Target, a DUF309 domain-containing protein from a Leptospiraceae bacterium: MQGGDQSPIPRPSPFELERFARAINAQQFYEAHEILEEAWIALGRPRPSFVQGLVQLAAGLEQLKRNNTFGARTLTQRGLENCSLDPSGLPGPAYRFLQEMKEYAEAGFQGPYPEIRHETSSD

Starting binder, a nanobody (VHH) of 117 residues: QVQLVESGGGLVQAGGSLRLSCAASGIGLHILNMAWYRQDPGKQRALVARIGALGDTDYDDSVKGRFTISRDNAKNTVHLQMNSLKPEDTAVYYCNAALLGGSGDYWGQGTQVTVSS

Folding the sequences together gives this model.
């Protein structure tokens, strides 16, 4: 039996995703980037990958925090693209975060930073 | 590789209906802006209908009330319901997917719609 025939989609652990979300919500974007970059490297740097996409979104927010709007838009576009090219591992809260990031970039990064919300719409 | 594949075009008499479909592979549509464009010979592609990731829609004035764009993210498809067709609706119709306002656009190969009087 060959596990490679049915290899699971490369993905970070739920713990890593939760740490990422907490860092994003605390506006610790460099730390958020580091958490998932380490996971992405450990997964073998898959391409395309939603993990790389989330890493790029965190990097975009860090660039924005450093007043590099051009860099922020470029990274946001790349991150959203990677998540769209590899959607199958995205957790539910990530979809709303991706939509908010897209709208944030389209509005010229105006307003508060997007957050990853754990609250369900049923609440 | 990303592919957008249109279907549902063809020949129809004026007053008839067609339903165009756009099936995406290699990319998920959840956060993309989707649109249908038309192209007449020798002209630039013109927007016909668009639907945003949240379901908000916008239409060219010439098709309002006759055409309806819809999306089905679970099936990774977008549709254009074309009712009360007129000969002037004759064109090649293209499916378009865009990530951020005009950047990273993906296009289908087009499907011909021909409306005879």
């Amino acid at each position: 039996m060959q596990g490679g025939d049915q290899s699971p989609i490369p993905r970070p652990s739920p713990f890593e995703l939760e740490r990422f979300a907490r860092a994003i919500n605390a506006q610790q974007f460099y730390e958020a980037h580091e958490i998932l970059e380490e996971a992405w490297i450990a997964l073998g740097r898959p391409r395309p990958s939603f993990v790389q996409g989330l890493v790029q979104l965190a990097a975009g927010l860090e660039q924005l925090k450093r007043n590099n709007t051009f860099g922020a838009r470029t990274l946001t576009q790349r991150g959203l693209e990677n998540c769209s090219l590899d959607p199958s591992g995205l957790p539910g809260p990530a979809y709303r975060f991706l939509q908010e990031m897209k709208e944030y970039a389209e509005a010229g990064f105006q307003g508060p930073y997007p957050e990853i919300r754990h609250e369900t719409s049923s609440d | 590789q990303v592919q957008l594949v249109e279907s549902g075009g063809g020949l129809v008499q004026a007053g008839g209906s067609l339903r165009l479909s756009c099936a995406a592979s290699g990319i998920g549509l959840h956060i993309l802006n989707m649109a249908w464009y038309r192209q007449d010979p020798g002209k630039q592609r013109a927007l016909v209908a668009r639907i945003g990731a949240l379901g908000d829609t916008d239409y060219d004035d010439s098709v309002k009330g006759r055409f309806t764009i819809s999306r089905d993210n679970a099936k990774n498809t977008v549709h254009l319901q074309m009712n009360s067709l007129k000969p002037e609706d004759t064109a090649v119709y293209y499916c378009n997917a865009a990530l951020l306002g005009g950047s990273g656009d993906y296009w289908g190969q087009g499907t011909q719609v021909t409306v005879s009087s």

The site was a largely helical face of the target, where L80, L85, Y95 and L98 offered hydrophobic surface among polar and charged residues. From the binder's CDR1, I27 and I31 met this surface and N33 hydrogen-bonded to target K102. CDR2 contributed L54, while CDR3 laid L99 and L100 against the helices and reached target E81 with Y106. Residues are numbered sequentially along each chain, without an antibody numbering scheme.

All structures were predicted, and every effect on binding was computed from the modelled interface rather than measured. Each design was compared with the parent sequence, the best found up to that point.

## Design 1: L99I + G104K

In the binder's CDR3, L99 lay against target Q77, L80 and E81, whereas G104 had no consistent partner. Predicted binding was much weaker with L99I + G104K, and the complex could not be modelled reliably. Isoleucine branches nearer the backbone than leucine and may have fitted poorly, but losing a flexible glycine could also have been responsible.

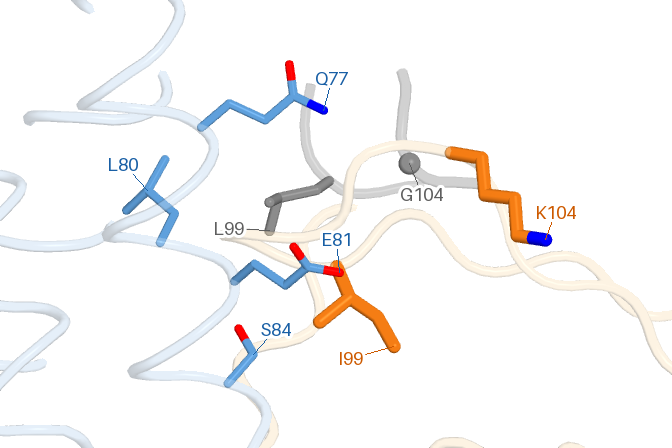
L99I + G104K overlaid on the parent pose near target Q77, L80, E81 and S84, with old side chains gray, new ones orange and target residues blue. These views use one predicted model apiece and draw its polar contacts as dashes; some don't hold up in repeat predictions, and the text doesn't count them.

## Design 2: G101L

G101L added a bulky side chain to a CDR3 glycine that only grazed target E106. Predicted binding became far weaker, with no dependable placement of the binder. The loop may have needed glycine's small size or backbone freedom directly after L100.

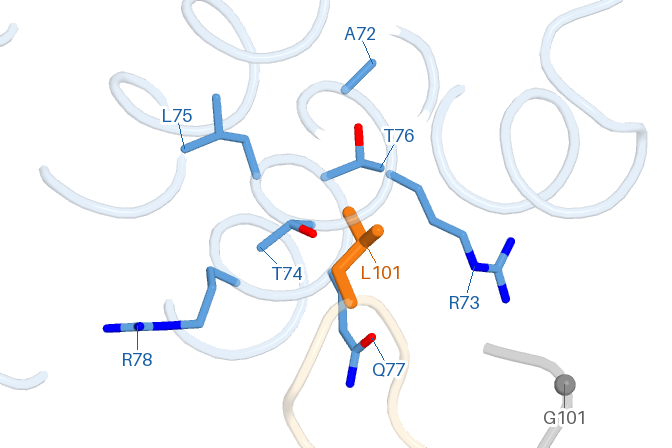
G101L overlaid on the parent pose beside target A72 to R78.

## Design 3: D105E

D105E lengthened an acidic CDR3 side chain that made no regular contact with the target. The result was much weaker predicted binding and an uncertain pose. The contacts offered no explanation for so large an effect.

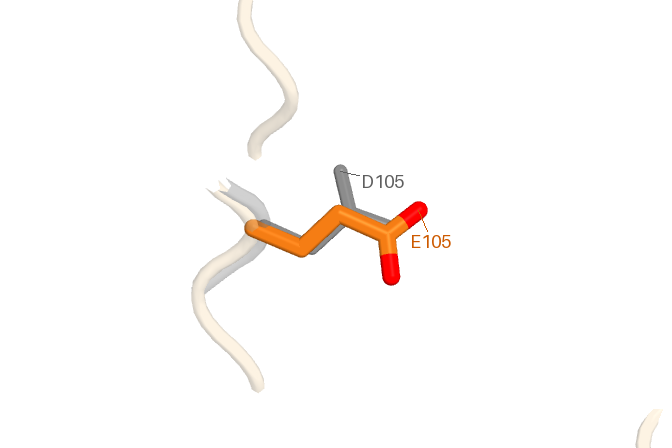
D105E overlaid on the parent pose, with no target residue near enough to draw.

## Design 4: I31T

The binder's I31, in CDR1, rested against target L80 and L98. Replacing it with threonine made predicted binding far weaker and left the binder's position unresolved. Threonine keeps the branched shape but is smaller and carries a hydroxyl, so it probably covered these leucines less well.

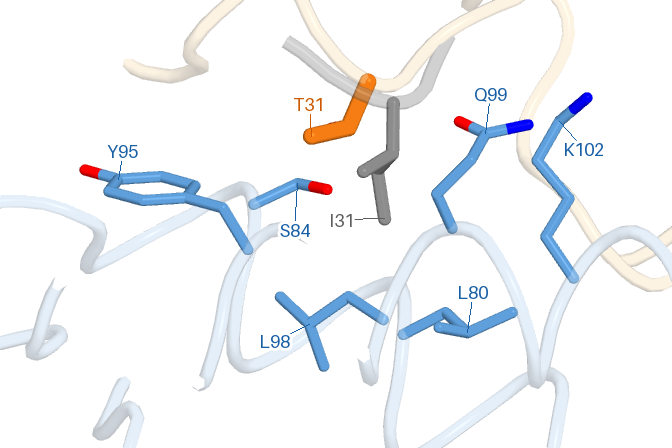
I31T overlaid on the parent pose among target L80, Y95, L98 and K102.

## Design 5: A53V

A53V enlarged a CDR2 alanine that lightly brushed target Q99. Predicted binding was weaker, and no reliable pose emerged. There may have been too little room for valine's extra methyl groups.

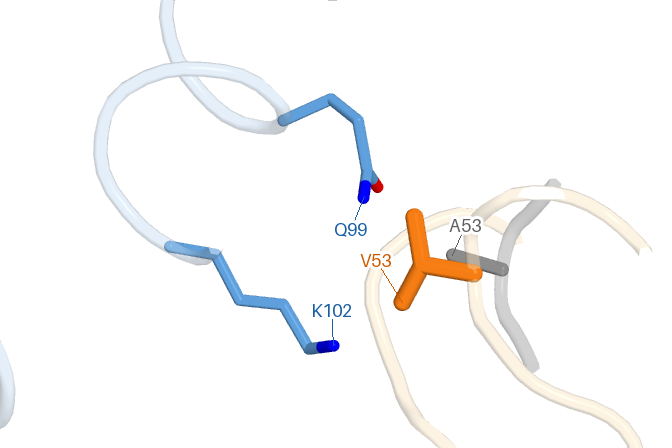
A53V overlaid on the parent pose near target Q99 and K102.

## Design 6: G28A

G28A added a methyl group in CDR1, where the glycine formed a backbone-to-backbone hydrogen bond with target S84. Predicted binding was stronger, and this design became the parent sequence.

A28 kept that bond and also met P87 in a target loop. Elsewhere, the binder's I31 gained a backbone hydrogen bond to target K102, while its L54 lost contact with target Q99. The methyl group probably helped by covering part of the proline ring, and may also have steadied CDR1.

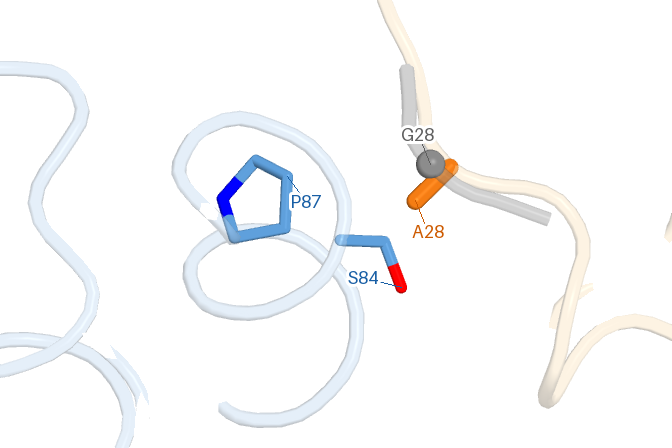
G28A beside target S84 and P87.

## Design 7: D105E

D105E was applied to the new parent sequence, in which the binder's D105 hydrogen-bonded to target Q77. Binding was predicted to be much weaker, and the pose was unreliable. A longer side chain might have disturbed that bond, although this could not account for design 3, where no such bond existed.

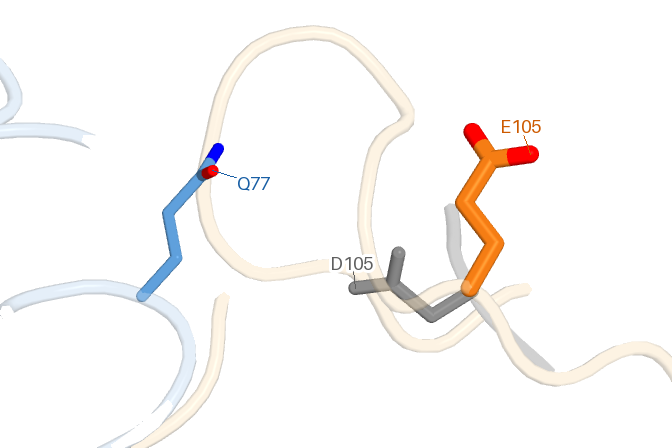
D105E near target Q77.

## Design 8: A98G + G102P

Both substitutions lay in CDR3, where A98 made marginal contact with target K102 and G102 had no lasting partner. The pair gave far weaker predicted binding, without a well-defined complex. Loosening the backbone at one position and constraining it at another may have reshaped the loop carrying L99 and L100, though the two effects could not be separated.

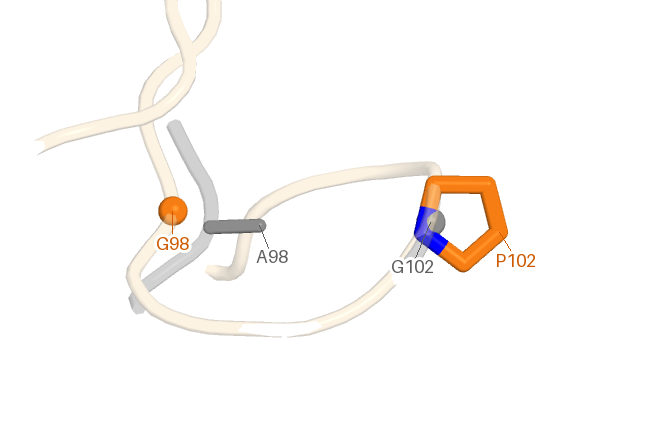
A98G + G102P, with no target residue within drawing range.

## Design 9: L54D

In the parent sequence, L54 of CDR2 leaned against target E103. With aspartate in its place, predicted binding was weaker. D54 put a negative charge close to E103, so repulsion probably replaced a useful nonpolar contact with the glutamate's carbon chain. The binder's H30 gained contact with target L90, while its A28 lost target P87.

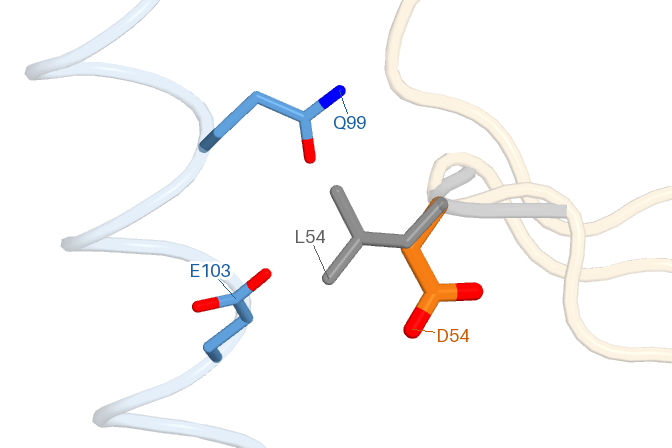
L54D beside target Q99 and E103.

## Design 10: L99F + D105P

The binder's L99 contacted target Q77, L80 and E81 and made a backbone hydrogen bond to K102, while its D105 bonded to Q77. L99F + D105P led to much weaker predicted binding, and the binder could not be placed with confidence. The aromatic ring may have been too large, or proline may have distorted CDR3 while removing the bond to Q77.

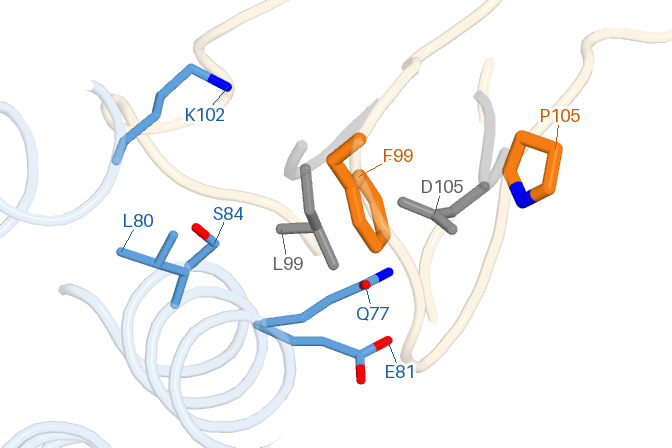
L99F + D105P overlaid on the parent pose near target Q77, L80, E81 and K102.

## Design 11: A28V + Y106R

These substitutions changed the binder's A28, which engaged target S84 and P87, and its Y106, which hydrogen-bonded to E81. Predicted binding was far weaker, with no trustworthy pose. Although arginine can pair with glutamate, that possibility did not rescue the design. Valine may have crowded the target loop, or the tyrosine ring may have been needed.

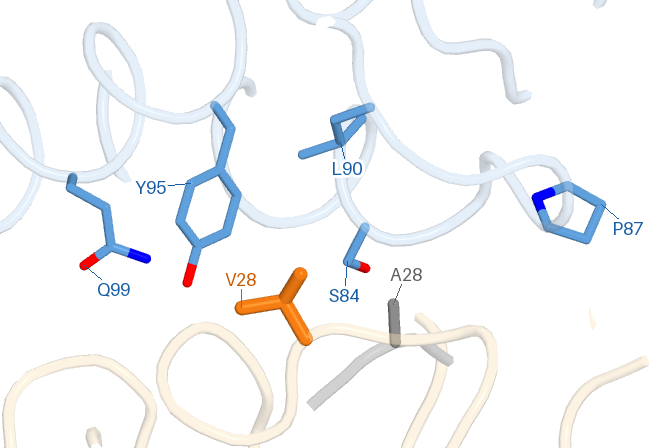
A28V near target S84, P87, L90 and Y95.

## Design 12: Y106V

Y106V replaced the CDR3 tyrosine whose hydrogen bond reached target E81. This substitution alone made predicted binding much weaker and the pose uncertain. Valine has neither the hydroxyl nor the reach of tyrosine. Since design 11 had also fared badly, the ring and its hydroxyl may have mattered together.

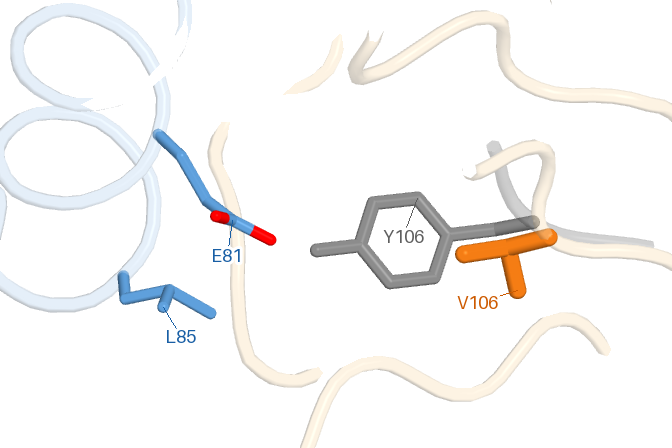
Y106V overlaid on the parent pose near target E81 and L85.

## Design 13: G26D + L100I

G26 of CDR1 only skimmed target L85, whereas L100 of CDR3 was nestled among R73, Q77, L80, K102, A105 and E106. Far weaker binding was predicted for G26D + L100I, and no convincing complex formed in the model. Such enclosed surroundings could plausibly distinguish leucine from its isomer, but a charge introduced near target L85 was another possible cause.

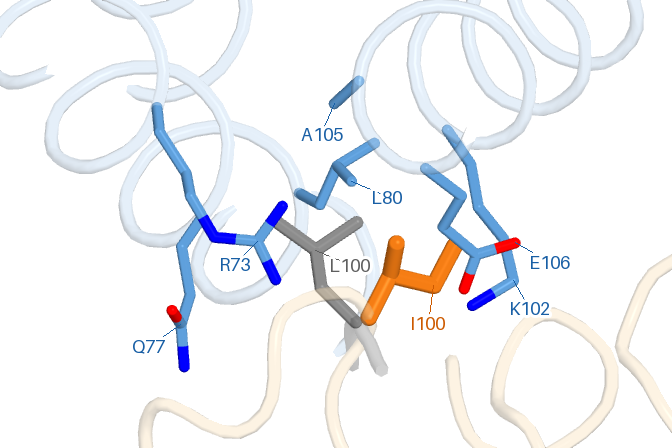
L100I overlaid on the parent pose among target R73, Q77, L80, K102, A105 and E106.

## Design 14: A98E

A98E placed an acid in CDR3 where alanine had only just reached target K102. Predicted binding was much weaker, and the binder's placement was doubtful. Any attraction to the lysine may have been outweighed by crowding or by the nearby negative charge of target E106.

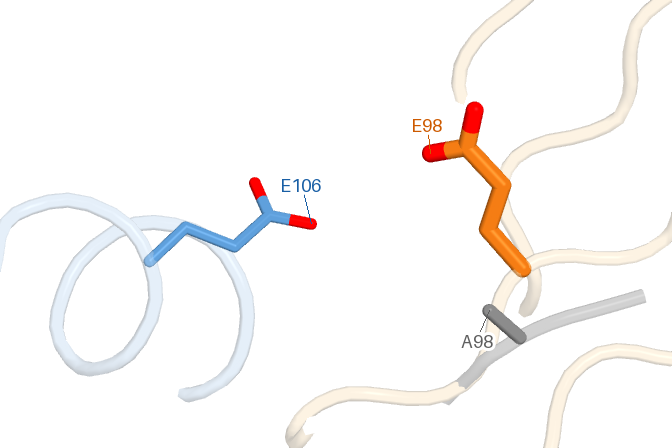
A98E near target E106.

## Design 15: H30N + S103P

H30 of CDR1 lay against target Y95, and S103 of CDR3 had no persistent target contact. Together, H30N + S103P gave stronger predicted binding, and both were carried into the parent sequence.

N30 touched target L90 as well as Y95, and the binder's I31 also reached Y95, although its A28 lost target P87. P103 stayed clear of the target. The smaller asparagine may have let CDR1 settle against the tyrosine, or proline may have stiffened CDR3 in a useful shape. Neither substitution was tested alone.

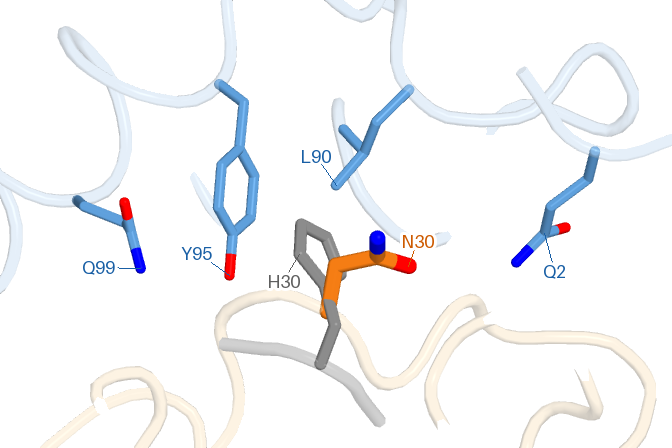
H30N near target L90, Y95 and Q99.

## Design 16: D105E

D105E was now made in a parent sequence carrying A28, N30 and P103, where D105 had no steady partner on the target. This time predicted binding was stronger, and the substitution was retained.

The binder's A28 regained target P87, but E105 itself sat near the like charge of target E81, so its own contacts did not explain the gain. The contrast with designs 3 and 7 suggested a dependence on the surrounding sequence, perhaps on how P103 shaped the loop.

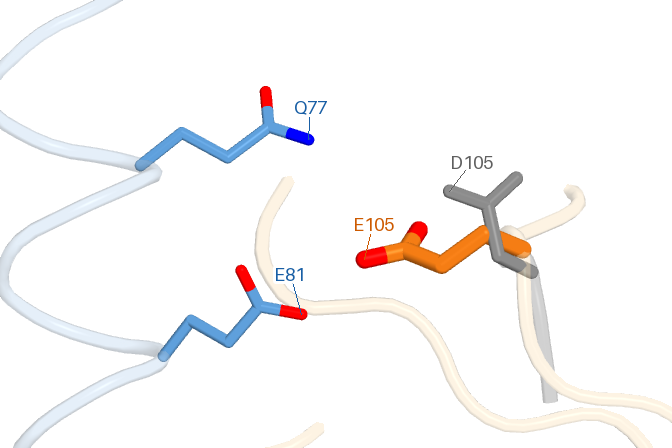
D105E near target Q77 and E81.

## Design 17: L29S

L29S put a small polar residue in place of a CDR1 leucine with no sustained target contact. Predicted binding was far weaker, and the pose was poorly determined. The interface did not explain this, but the leucine may have supported CDR1 from within the binder.

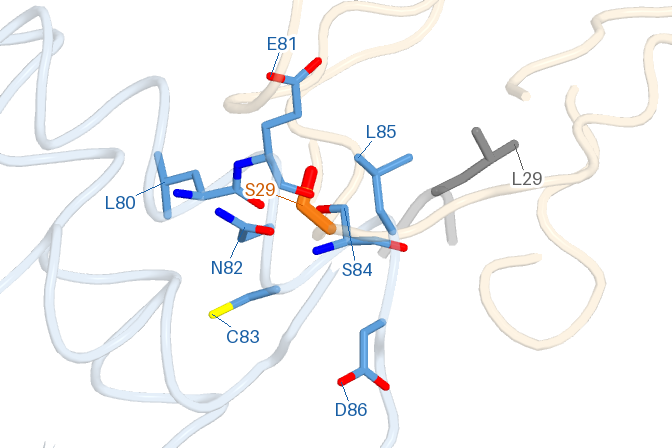
L29S overlaid on the parent pose beside target L80 to D86.

## Design 18: N30H + A53S

This design restored histidine at binder position 30, where asparagine touched target Y95, and added a hydroxyl to A53, which now rested against target K102. Predicted binding was much weaker.

H30 contacted target L90 and Y95, while S53 kept the contact with K102 and gained a hydrogen bond to Q99. Additional contacts thus did not ensure a better prediction. Reversing H30N may have been costly, or position 53 may have resisted enlargement, as A53V had suggested.

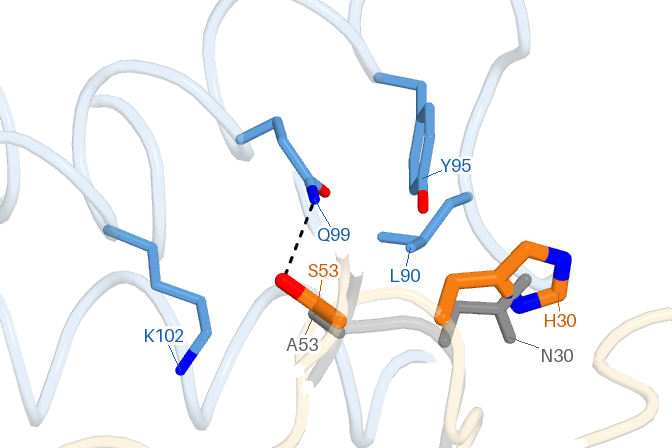
N30H + A53S near target L90, Y95, Q99 and K102.

## Design 19: L99V + G101L

The binder's L99 still met target Q77, L80 and E81, with its backbone bonded to K102, and the backbone of G101 now bonded to target E106. L99V + G101L produced far weaker predicted binding and no credible pose. G101L alone had been damaging in design 2 and may have sufficed here, so the cost of the shorter valine remained unknown.

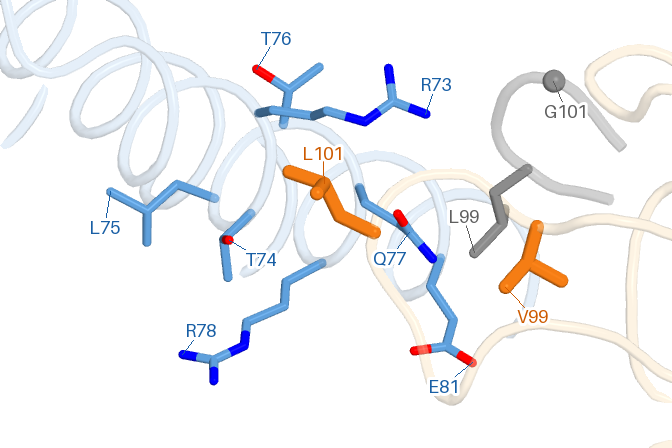
L99V + G101L overlaid on the parent pose near target R73, Q77 and E81.

## The best design and the target's preferences

The best sequence was design 16, carrying G28A + H30N + S103P + D105E: QVQLVESGGGLVQAGGSLRLSCAASGIALNILNMAWYRQDPGKQRALVARIGALGDTDYDDSVKGRFTISRDNAKNTVHLQMNSLKPEDTAVYYCNAALLGGPGEYWGQGTQVTVSS

Its interface was modelled with confidence, and its predicted binding was much stronger than that of the starting nanobody.

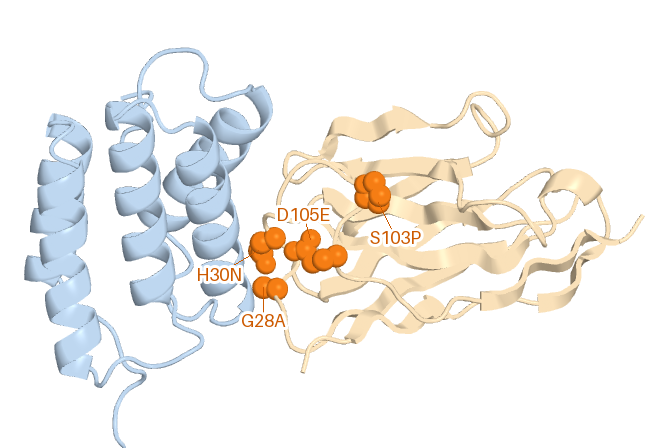
The whole final complex, with the target pale blue, the binder pale orange and the substituted side chains as orange spheres.

The predictions favored a hydrophobic center around target L80. The binder's I31 covered L80, Y95 and L98, its L99 lay along Q77, L80 and E81, and its L100 sat between R73 and Q77 on one side and K102, A105 and E106 on the other. Isoleucine suited position 31 better than threonine. Leucine was the safest choice at 99 and 100, although it was only ever replaced alongside another substitution.

Around this center, the favored binder placed I27 against target S84 and L85, a small alanine at 28 against P87, and nonpolar A53 and L54 against K102, Q99 and E103. Hydrogen bonds ran from N33 to target K102 and E106 and from Y106 to E81. Backbone bonds joined binder A28 to target S84, I31 and L99 to K102, and G101 to E106. N30 and P103 were favored as a pair, and E105 only once they were present.

The predictions argued against acidic residues at binder positions 54 and 98, near target E103 and E106, against added bulk at 53 and 101, and against giving up Y106. They also favored keeping L29, whose likely role was to hold its loop in the shape that this surface required.